# Designing a minibinder against a glutaredoxin family protein

The target is a glutaredoxin family protein from a Chloroflexota bacterium, possibly a single domain of it. Its site spans helices and loops, combining nonpolar side chains, exposed backbone and positive charge.

Target sequence: MSMKEVKIYSTPYCPWCKKTKKLLEDNGITYQDFDVAADRTAREEMISKAGQMAVPVIEIDGDFAIGYDEGWLTQKRGL

Starting minibinder, 83 residues: SRREERSILRSMLRFLRRFLENEDGSVDEEELERILRRMESFLDEENMEMMSYFILFMDLMLTRDMTRRDARMFVRQIERRLQ

Folding the sequences together gives this model.
Amino acid sequence: MSMKEVKIYSTPYCPWCKKTKKLLEDNGITYQDFDVAADRTAREEMISKAGQMAVPVIEIDGDFAIGYDEGWLTQKRGL
Amino acid sequence: SRREERSILRSMLRFLRRFLENEDGSVDEEELERILRRMESFLDEENMEMMSYFILFMDLMLTRDMTRRDARMFVRQIERRLQ
Repeated sequence: MSMKEVKIYSTPYCPWCKKTKKLLEDNGITYQDFDVAADRTAREEMISKAGQMAVPVIEIDGDFAIGYDEGWLTQKRGL
Repeated sequence: SRREERSILRSMLRFLRRFLENEDGSVDEEELERILRRMESFLDEENMEMMSYFILFMDLMLTRDMTRRDARMFVRQIERRLQ
């Protein structure tokens, strides 16, 4: 069973989204970035899956975090 | 503070309810500006969950891409938090 991809739902000016992406990039973790301010389809997908109108929303292995949570990201990815 | 956080949430709720009542999508620009300024001045690293909600609201209102469905979802979230 393989690890699922990391998805981040973000906006361009979100400081915590930038911190989340930097953490992932610094650890060599590949992620898909969805701009939920510009992409209504991505926004609707975030709402459907996470039930939240918020950024960042991070999905790993079917689990979600709302906001920047370095501890959760580290634990979830085995960092 | 939690008191200021709840005050901002109540202002958002009133604004969003009027947004939903206006069939032409019009908004009170002065009211919106006041809310956005309060949200910007209420940046609190210790309350990252709440900041996550405010940031998305600000981005959607600044780009004017808030749909009626988006507004209804914000209202639901705010109502739950104000309970």

Every structure and outcome here is computed, with no measured affinity behind it.

The binder's third helix lies across target Trp16, Cys14 and the loop from Met53 to Val55. The following binder loop faces target Arg40 and Arg43, and the fourth helix covers target Met53 and Ile47. Each trial starts from the best design so far, and its substitutions carry forward only if it ranks better.

## Trial 1: L60Y/M73A

Q: Binder Leu60, in helix 3, rests against target Ala37 and Arg43, while Met73, in helix 4, covers target Ile47 and Met53. What do tyrosine and alanine do in their places?

A: The variant ranks far worse than the starting design and has no reliable binding pose. Crowding at position 60 or lost nonpolar cover at 73 could be responsible.

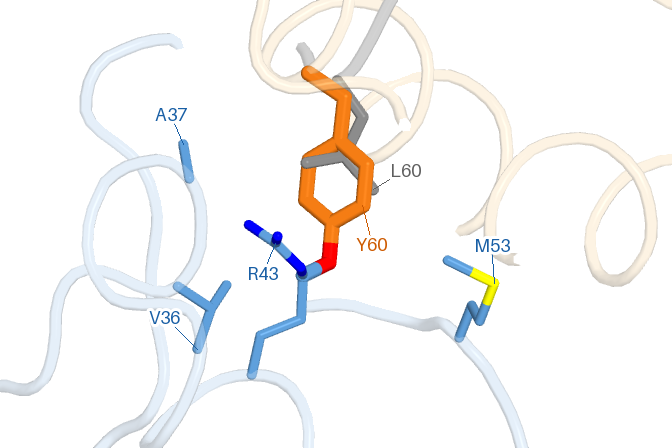
L60Y near target Ala37 and Arg43, with the old side chain gray, the new one orange and target residues blue. The close-ups each come from a single predicted structure, whose polar contacts are dashed; only those that persist from model to model count as bonds in the text.

## Trial 2: Y53A/L60I

Q: In helix 3, binder Tyr53 hydrogen-bonds to target Gln52 and touches Ala54. What if it becomes alanine, while binder Leu60, against target Ala37 and Arg43, becomes isoleucine?

A: The predicted effect is positive, and both substitutions are kept. Binder Ala53 only grazes target Met53 and Ala54, and Ile60 retains contact with target Arg43. The tyrosine's hydrogen bond seems dispensable, though the contacts do not explain the gain.

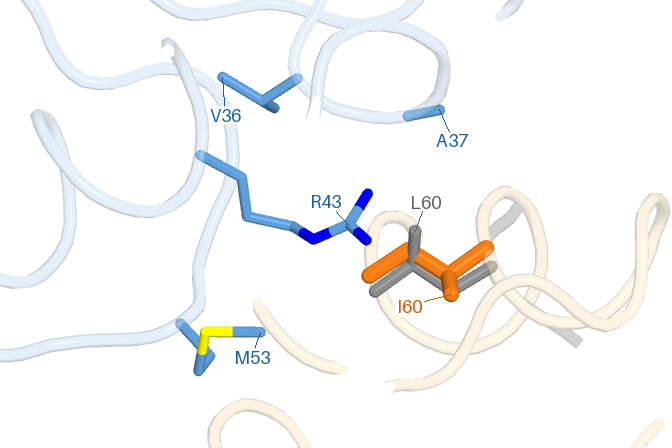
L60I beside target Val36, Ala37, Arg43 and Met53.

## Trial 3: L56F/T67S/F74M/Q77E

Q: Binder Leu56 lies along target Met53 to Val55, Thr67 meets target Arg40, Phe74 covers target Met53, and Gln77 hydrogen-bonds to that methionine's backbone. How does replacing all four fare?

A: It scores far below the best design so far, and its placement is uncertain. Phenylalanine may be too bulky at position 56, but no substitution can be singled out.

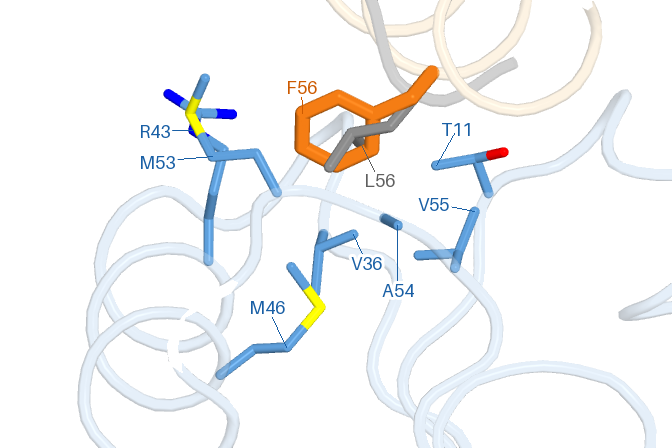
L56F among target residues including Met53, Ala54 and Val55.

## Trial 4: R69Y/D70W

Q: In helix 4, binder Arg69 skims target Glu44, Ile47 and Ser48, while Asp70 forms a salt bridge with target Arg43 and touches Met53. What happens when both turn aromatic?

A: Binding is predicted to be much weaker, with no dependable pose. Tryptophan cannot supply the negative charge that paired with target Arg43, a plausible cause.

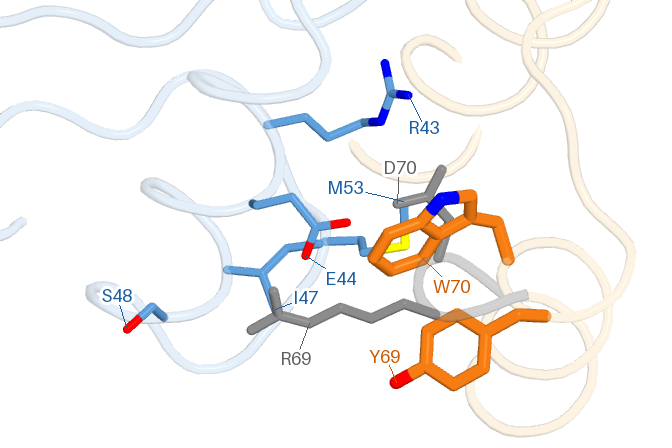
R69Y/D70W near target Arg43, Glu44, Ile47 and Met53.

## Trial 5: R69Q/Q77Y

Q: Binder Arg69 brushes the target around Glu44, and Gln77 touches target Gln52 while bonding to the Met53 backbone. What follows from glutamine at 69 and tyrosine at 77?

A: The design ranks worse. Binder Gln69 hardly reaches target Glu44, and Tyr77 only grazes target Gln52, without the backbone bond. Binder Ser52 also loses its main-chain bond to target Val55. These losses seem to outweigh new contacts from binder Glu45 to target Trp16 and binder Thr63 to target Ala37.

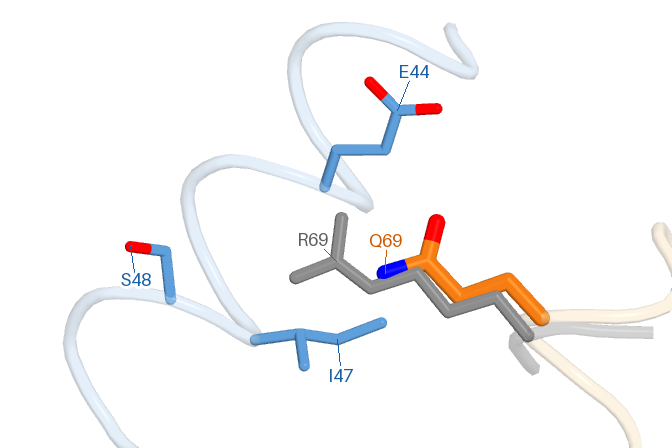
R69Q beside target Glu44, Ile47 and Ser48.

## Trial 6: D59I/D70N/F74M/Q77E

Q: Binder Asp59 hydrogen-bonds to target Thr11, Asp70 pairs with target Arg43, and Phe74 and Gln77 hold target Met53. Suppose both aspartates become neutral, with methionine at 74 and glutamate at 77?

A: The predicted effect is strongly negative, and no convincing complex forms. Asparagine keeps roughly the shape of Asp70 without its charge, so the missing salt bridge is one suspect among several.

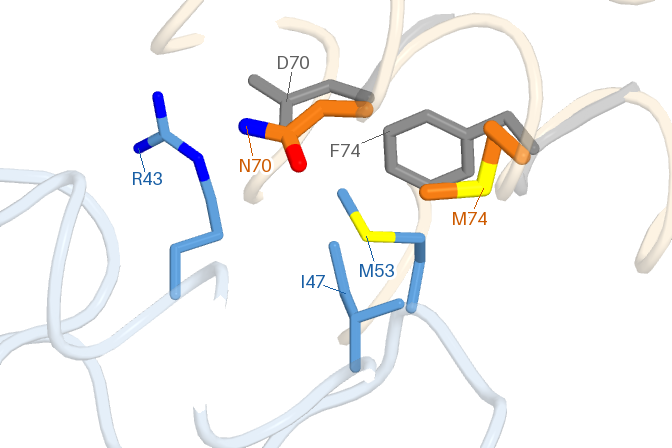
D70N/F74M near target Arg43, Ile47 and Met53, with the variant laid onto the earlier design's pose.

## Trial 7: M48Y/I60D/D65E

Q: Binder Met48 sits against target Trp16 and Tyr68, Ile60 meets target Arg43, and loop residue Asp65 forms salt bridges with target Arg40 and Arg43. What do a ring, an added acid and a longer acid bring?

A: This variant ranks far worse and cannot be placed with confidence. Aspartate at 60 may be costly to bury even near an arginine, and glutamate at 65 may misalign the salt bridges.

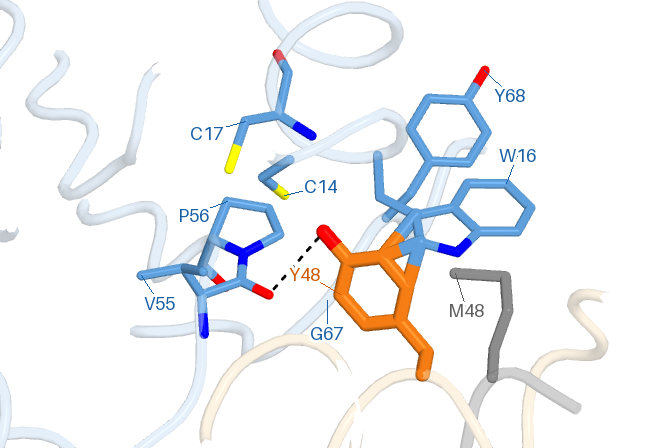
M48Y near target Trp16, Pro56, Gly67 and Tyr68.

## Trial 8: S52G/I55S

Q: In helix 3, binder Ser52 bonds to the target Val55 backbone through both main chain and side chain, and Ile55 touches target Cys14, Trp16 and Val55. What if both shrink?

A: The design is predicted to bind more tightly, and the pair carries forward. Binder Gly52 keeps the main-chain bond, and Ser55 touches target Cys14. Binder Asp59 gains a bond to the target Tyr13 backbone, and Ile60 reaches target Ala37. Smaller side chains may let the helix settle differently.

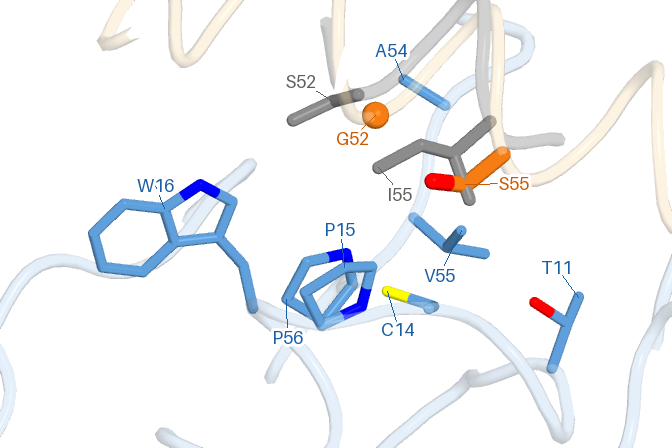
S52G/I55S near target Cys14, Trp16 and Val55.

## Trial 9: M48V/S55I/D65S/Q77H

Q: Binder Met48 contacts target Trp16 and Tyr68, Ser55 meets target Cys14, Asp65 pairs with the target arginines, and Gln77 bonds to the target Met53 backbone. How do valine, isoleucine, serine and histidine compare?

A: Together they score far below the best design so far. Binder Ile55 regains target Val55, but Val48 and His77 make only glancing contact. Binder Ser65 hydrogen-bonds to target Ala37 and Arg43 but forms no salt bridges. Losses across the interface probably add up.

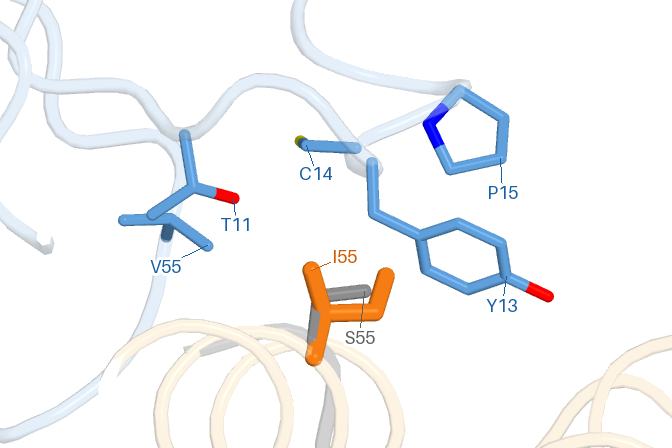
S55I beside target Cys14, Pro15 and Val55.

## Trial 10: D70G/F74I

Q: Binder Asp70 and Phe74 both lean on target Met53, and Asp70 also pairs with target Arg43. What is the effect of glycine and isoleucine here?

A: Much weaker binding is predicted. Binder Ile74 still contacts target Met53, and Met73 picks up target Gln52, but Gly70 scarcely touches anything. The lost salt bridge is a likely cost, and glycine may also loosen helix 4.

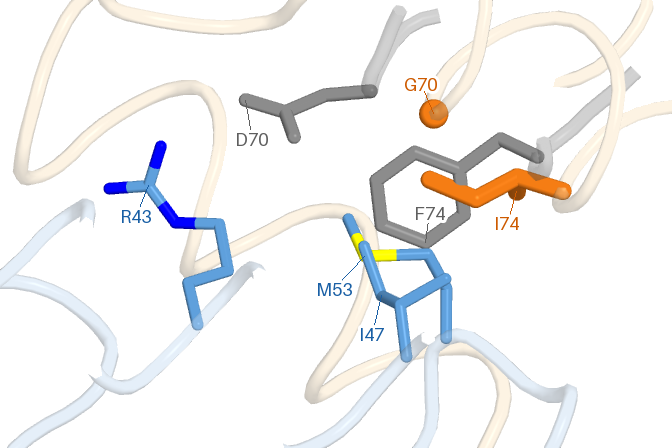
D70G/F74I near target Arg43, Ile47 and Met53.

## Trial 11: D59A/R69A/D70T

Q: Binder Asp59 hydrogen-bonds to target Thr11 and Tyr13, Arg69 skims target Glu44 and Ile47, and Asp70 pairs with target Arg43. What if all three charges go?

A: The result ranks far worse. Binder Ala59 touches target Thr11 and Ala37, Ala69 has no lasting contact, and Thr70 only brushes target Met53. Binder Ile60, Leu62 and Asp65 also lose packing. The missing salt bridge at 70 is again a reasonable suspect.

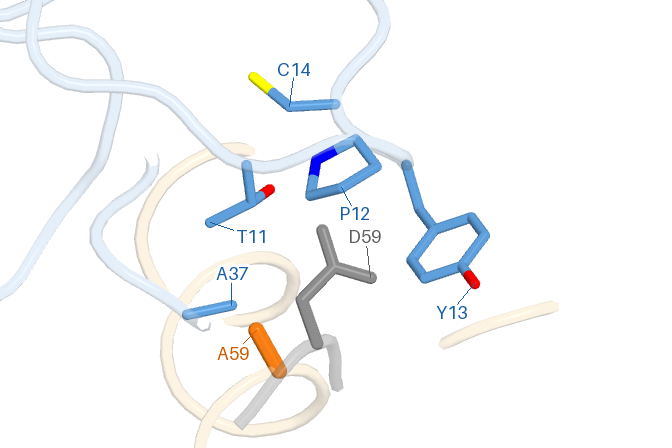
D59A beside target Thr11, Tyr13 and Ala37.

## Trial 12: M48Q/G52N/D59A

Q: Along helix 3, binder Met48 touches target Trp16 and Tyr68, Gly52 bonds to target Val55, and Asp59 bonds to target Thr11 and Tyr13. What do two amides and an alanine change?

A: The predicted effect is positive, and all three stay. Binder Gln48 keeps the old contacts, adds target Gly67 and hydrogen-bonds to the Tyr68 backbone. Binder Asn52 retains the main-chain bond and nestles against target Trp16 and Val55, while Ala59 touches target Thr11. The amides plausibly drive the gain. D59A is tolerated here, which points suspicion in trial 11 toward the other substitutions.

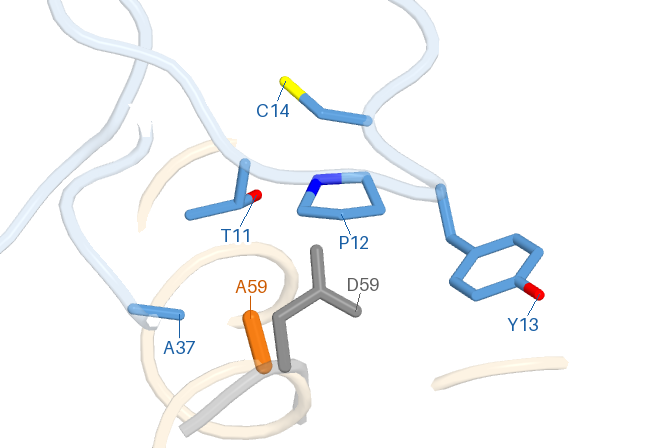
D59A with target Thr11, Pro12, Tyr13 and Cys14.

## Trial 13: M51Y/T67F

Q: Binder Met51, in helix 3, lies on target Pro15 and Trp16, and loop residue Thr67 lies on target Arg40. How do aromatic rings fare at both?

A: They score far below the best design so far. The rings keep the same partners, and binder Arg69 gains a salt bridge with target Glu44. However, binder Asn52 leaves target Trp16 and Ser55 leaves target Cys14, suggesting that the bulk displaces helix 3.

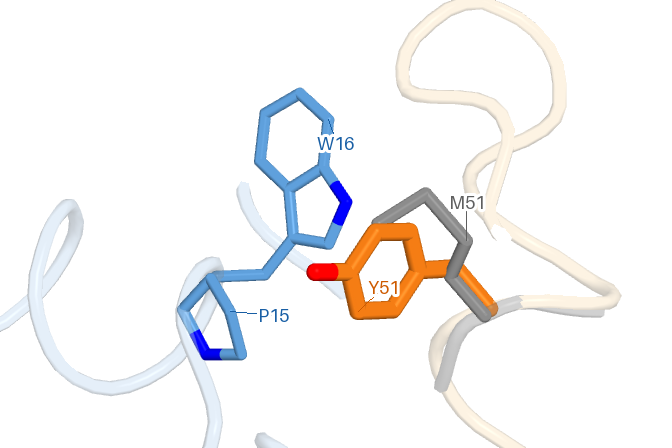
M51Y beside target Pro15 and Trp16.

## Trial 14: Q48W/M73Y

Q: Binder Gln48 touches target Trp16 and Gly67 and bonds to the Tyr68 backbone, while Met73 contacts target Met53. What about tryptophan and tyrosine instead?

A: The variant is predicted to bind much more weakly. Binder Tyr73 reaches target Ile47 as well as Met53, but Trp48 keeps only target Trp16, which binder Asn52 no longer touches. Losing the bond to target Tyr68 probably contributes.

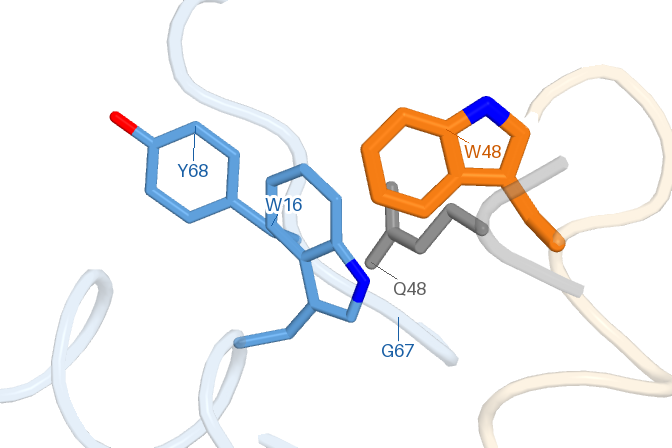
Q48W near target Trp16, Gly67 and Tyr68.

## Trial 15: N52V/A59R

Q: Binder Asn52 touches target Trp16 and shares a main-chain bond with Val55, while Ala59 rests on target Thr11. What happens with valine and arginine?

A: The design ranks far worse, with no trustworthy pose. Branched valine may obstruct the close backbone approach, or arginine may be too long and too positive for this surface.

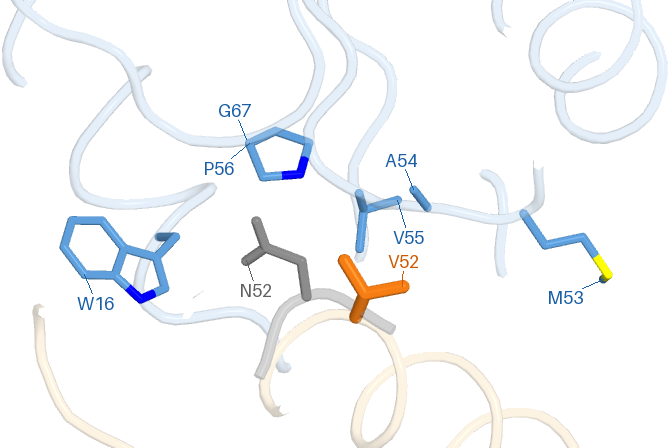
N52V among target Trp16, Ala54, Val55 and Pro56.

## Trial 16: N22S/L43F/M51Q/Q77D

Q: Binder Asn22, in a loop, and Leu43, in helix 2, make no consistent target contact. Binder Met51 covers target Pro15 and Trp16, and Gln77 bonds to the target Met53 backbone. What comes of changing all four?

A: The variant scores above the best design so far and replaces it. Binder Phe43 reaches target Pro15, Gln51 hydrogen-bonds to target Trp16, and Ser22 stays clear of the interface. Binder Asp77 preserves the backbone bond, while Arg76 gains one to target Gly51. Phe43 may take over the methionine's nonpolar role, although no substitution is tested alone.

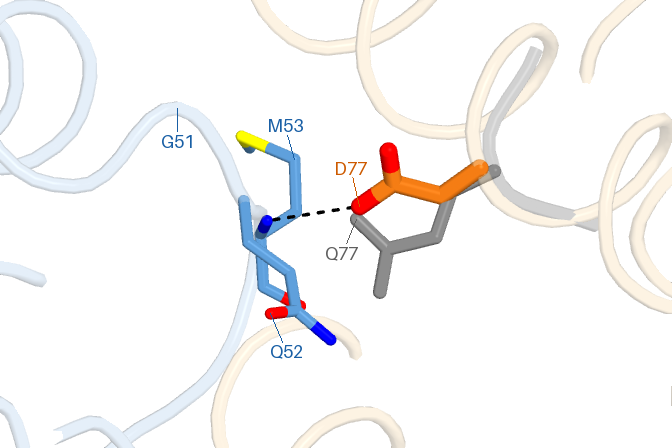
Q77D beside target Gly51, Gln52 and Met53.

## Trial 17: A59I/M73Q/F74W

Q: Binder Ala59 touches target Thr11, Met73 covers target Ile47 and Met53, and Phe74 also meets target Met53. How do isoleucine, glutamine and tryptophan perform?

A: The predicted effect is large and negative. The old contacts persist, with binder Ile59 adding target Ala37 and Gln73 bonding to the target Gly51 backbone. Binder Thr63 and Arg76 lose those same partners, so the new contacts may merely displace existing ones. That does not fully explain so large a drop.

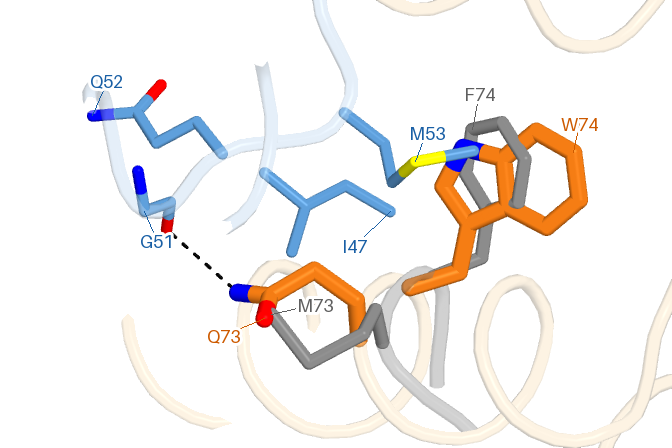
M73Q/F74W near target Ile47, Gly51 and Met53.

## The final design

The best design overall comes from trial 16 and ranks far better than the start. It carries N22S/L43F/M48Q/M51Q/S52N/Y53A/I55S/D59A/L60I/Q77D, and its interface is predicted with confidence.

Final sequence: SRREERSILRSMLRFLRRFLESEDGSVDEEELERILRRMESFFDEENQEMQNAFSLFMAIMLTRDMTRRDARMFVRDIERRLQ

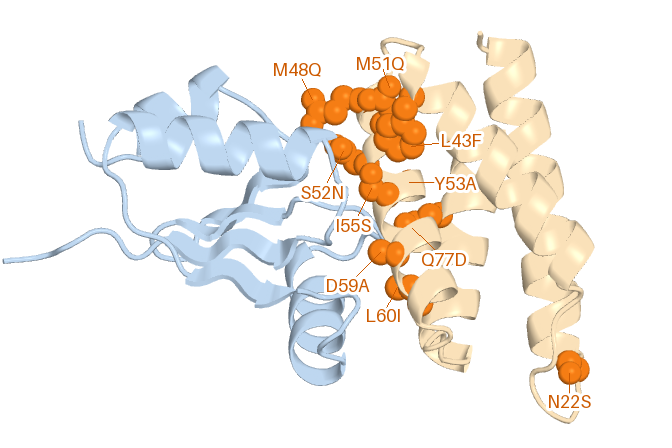
The final complex, with the target pale blue, the binder pale orange and side chains that differ from the start as orange spheres.

## What this target wants

The predictions favor hydrogen bonds to the target's exposed backbone: binder Gln48 to target Tyr68, the binder main chain at 52 to target Val55, and binder Arg76 and Asp77 to target Gly51 and Met53. Around target Trp16, they favor amides at binder positions 48, 51 and 52, with Phe43 covering target Pro15 and small residues at 55 and 59.

They also favor aspartates at binder positions 65 and 70 facing the target arginines, nonpolar Ile60 alongside, and binder Leu56, Met73 and Phe74 enclosing target Met53. Every variant that replaces Asp65, Asp70, Leu56, Met73 or Phe74 ranks far worse.

Because substitutions always come in groups, each preference is an inference. On that evidence, avoid removing those aspartates, disturbing the cover over target Met53, or putting large rings at binder positions 48, 51, 56, 60 and 70.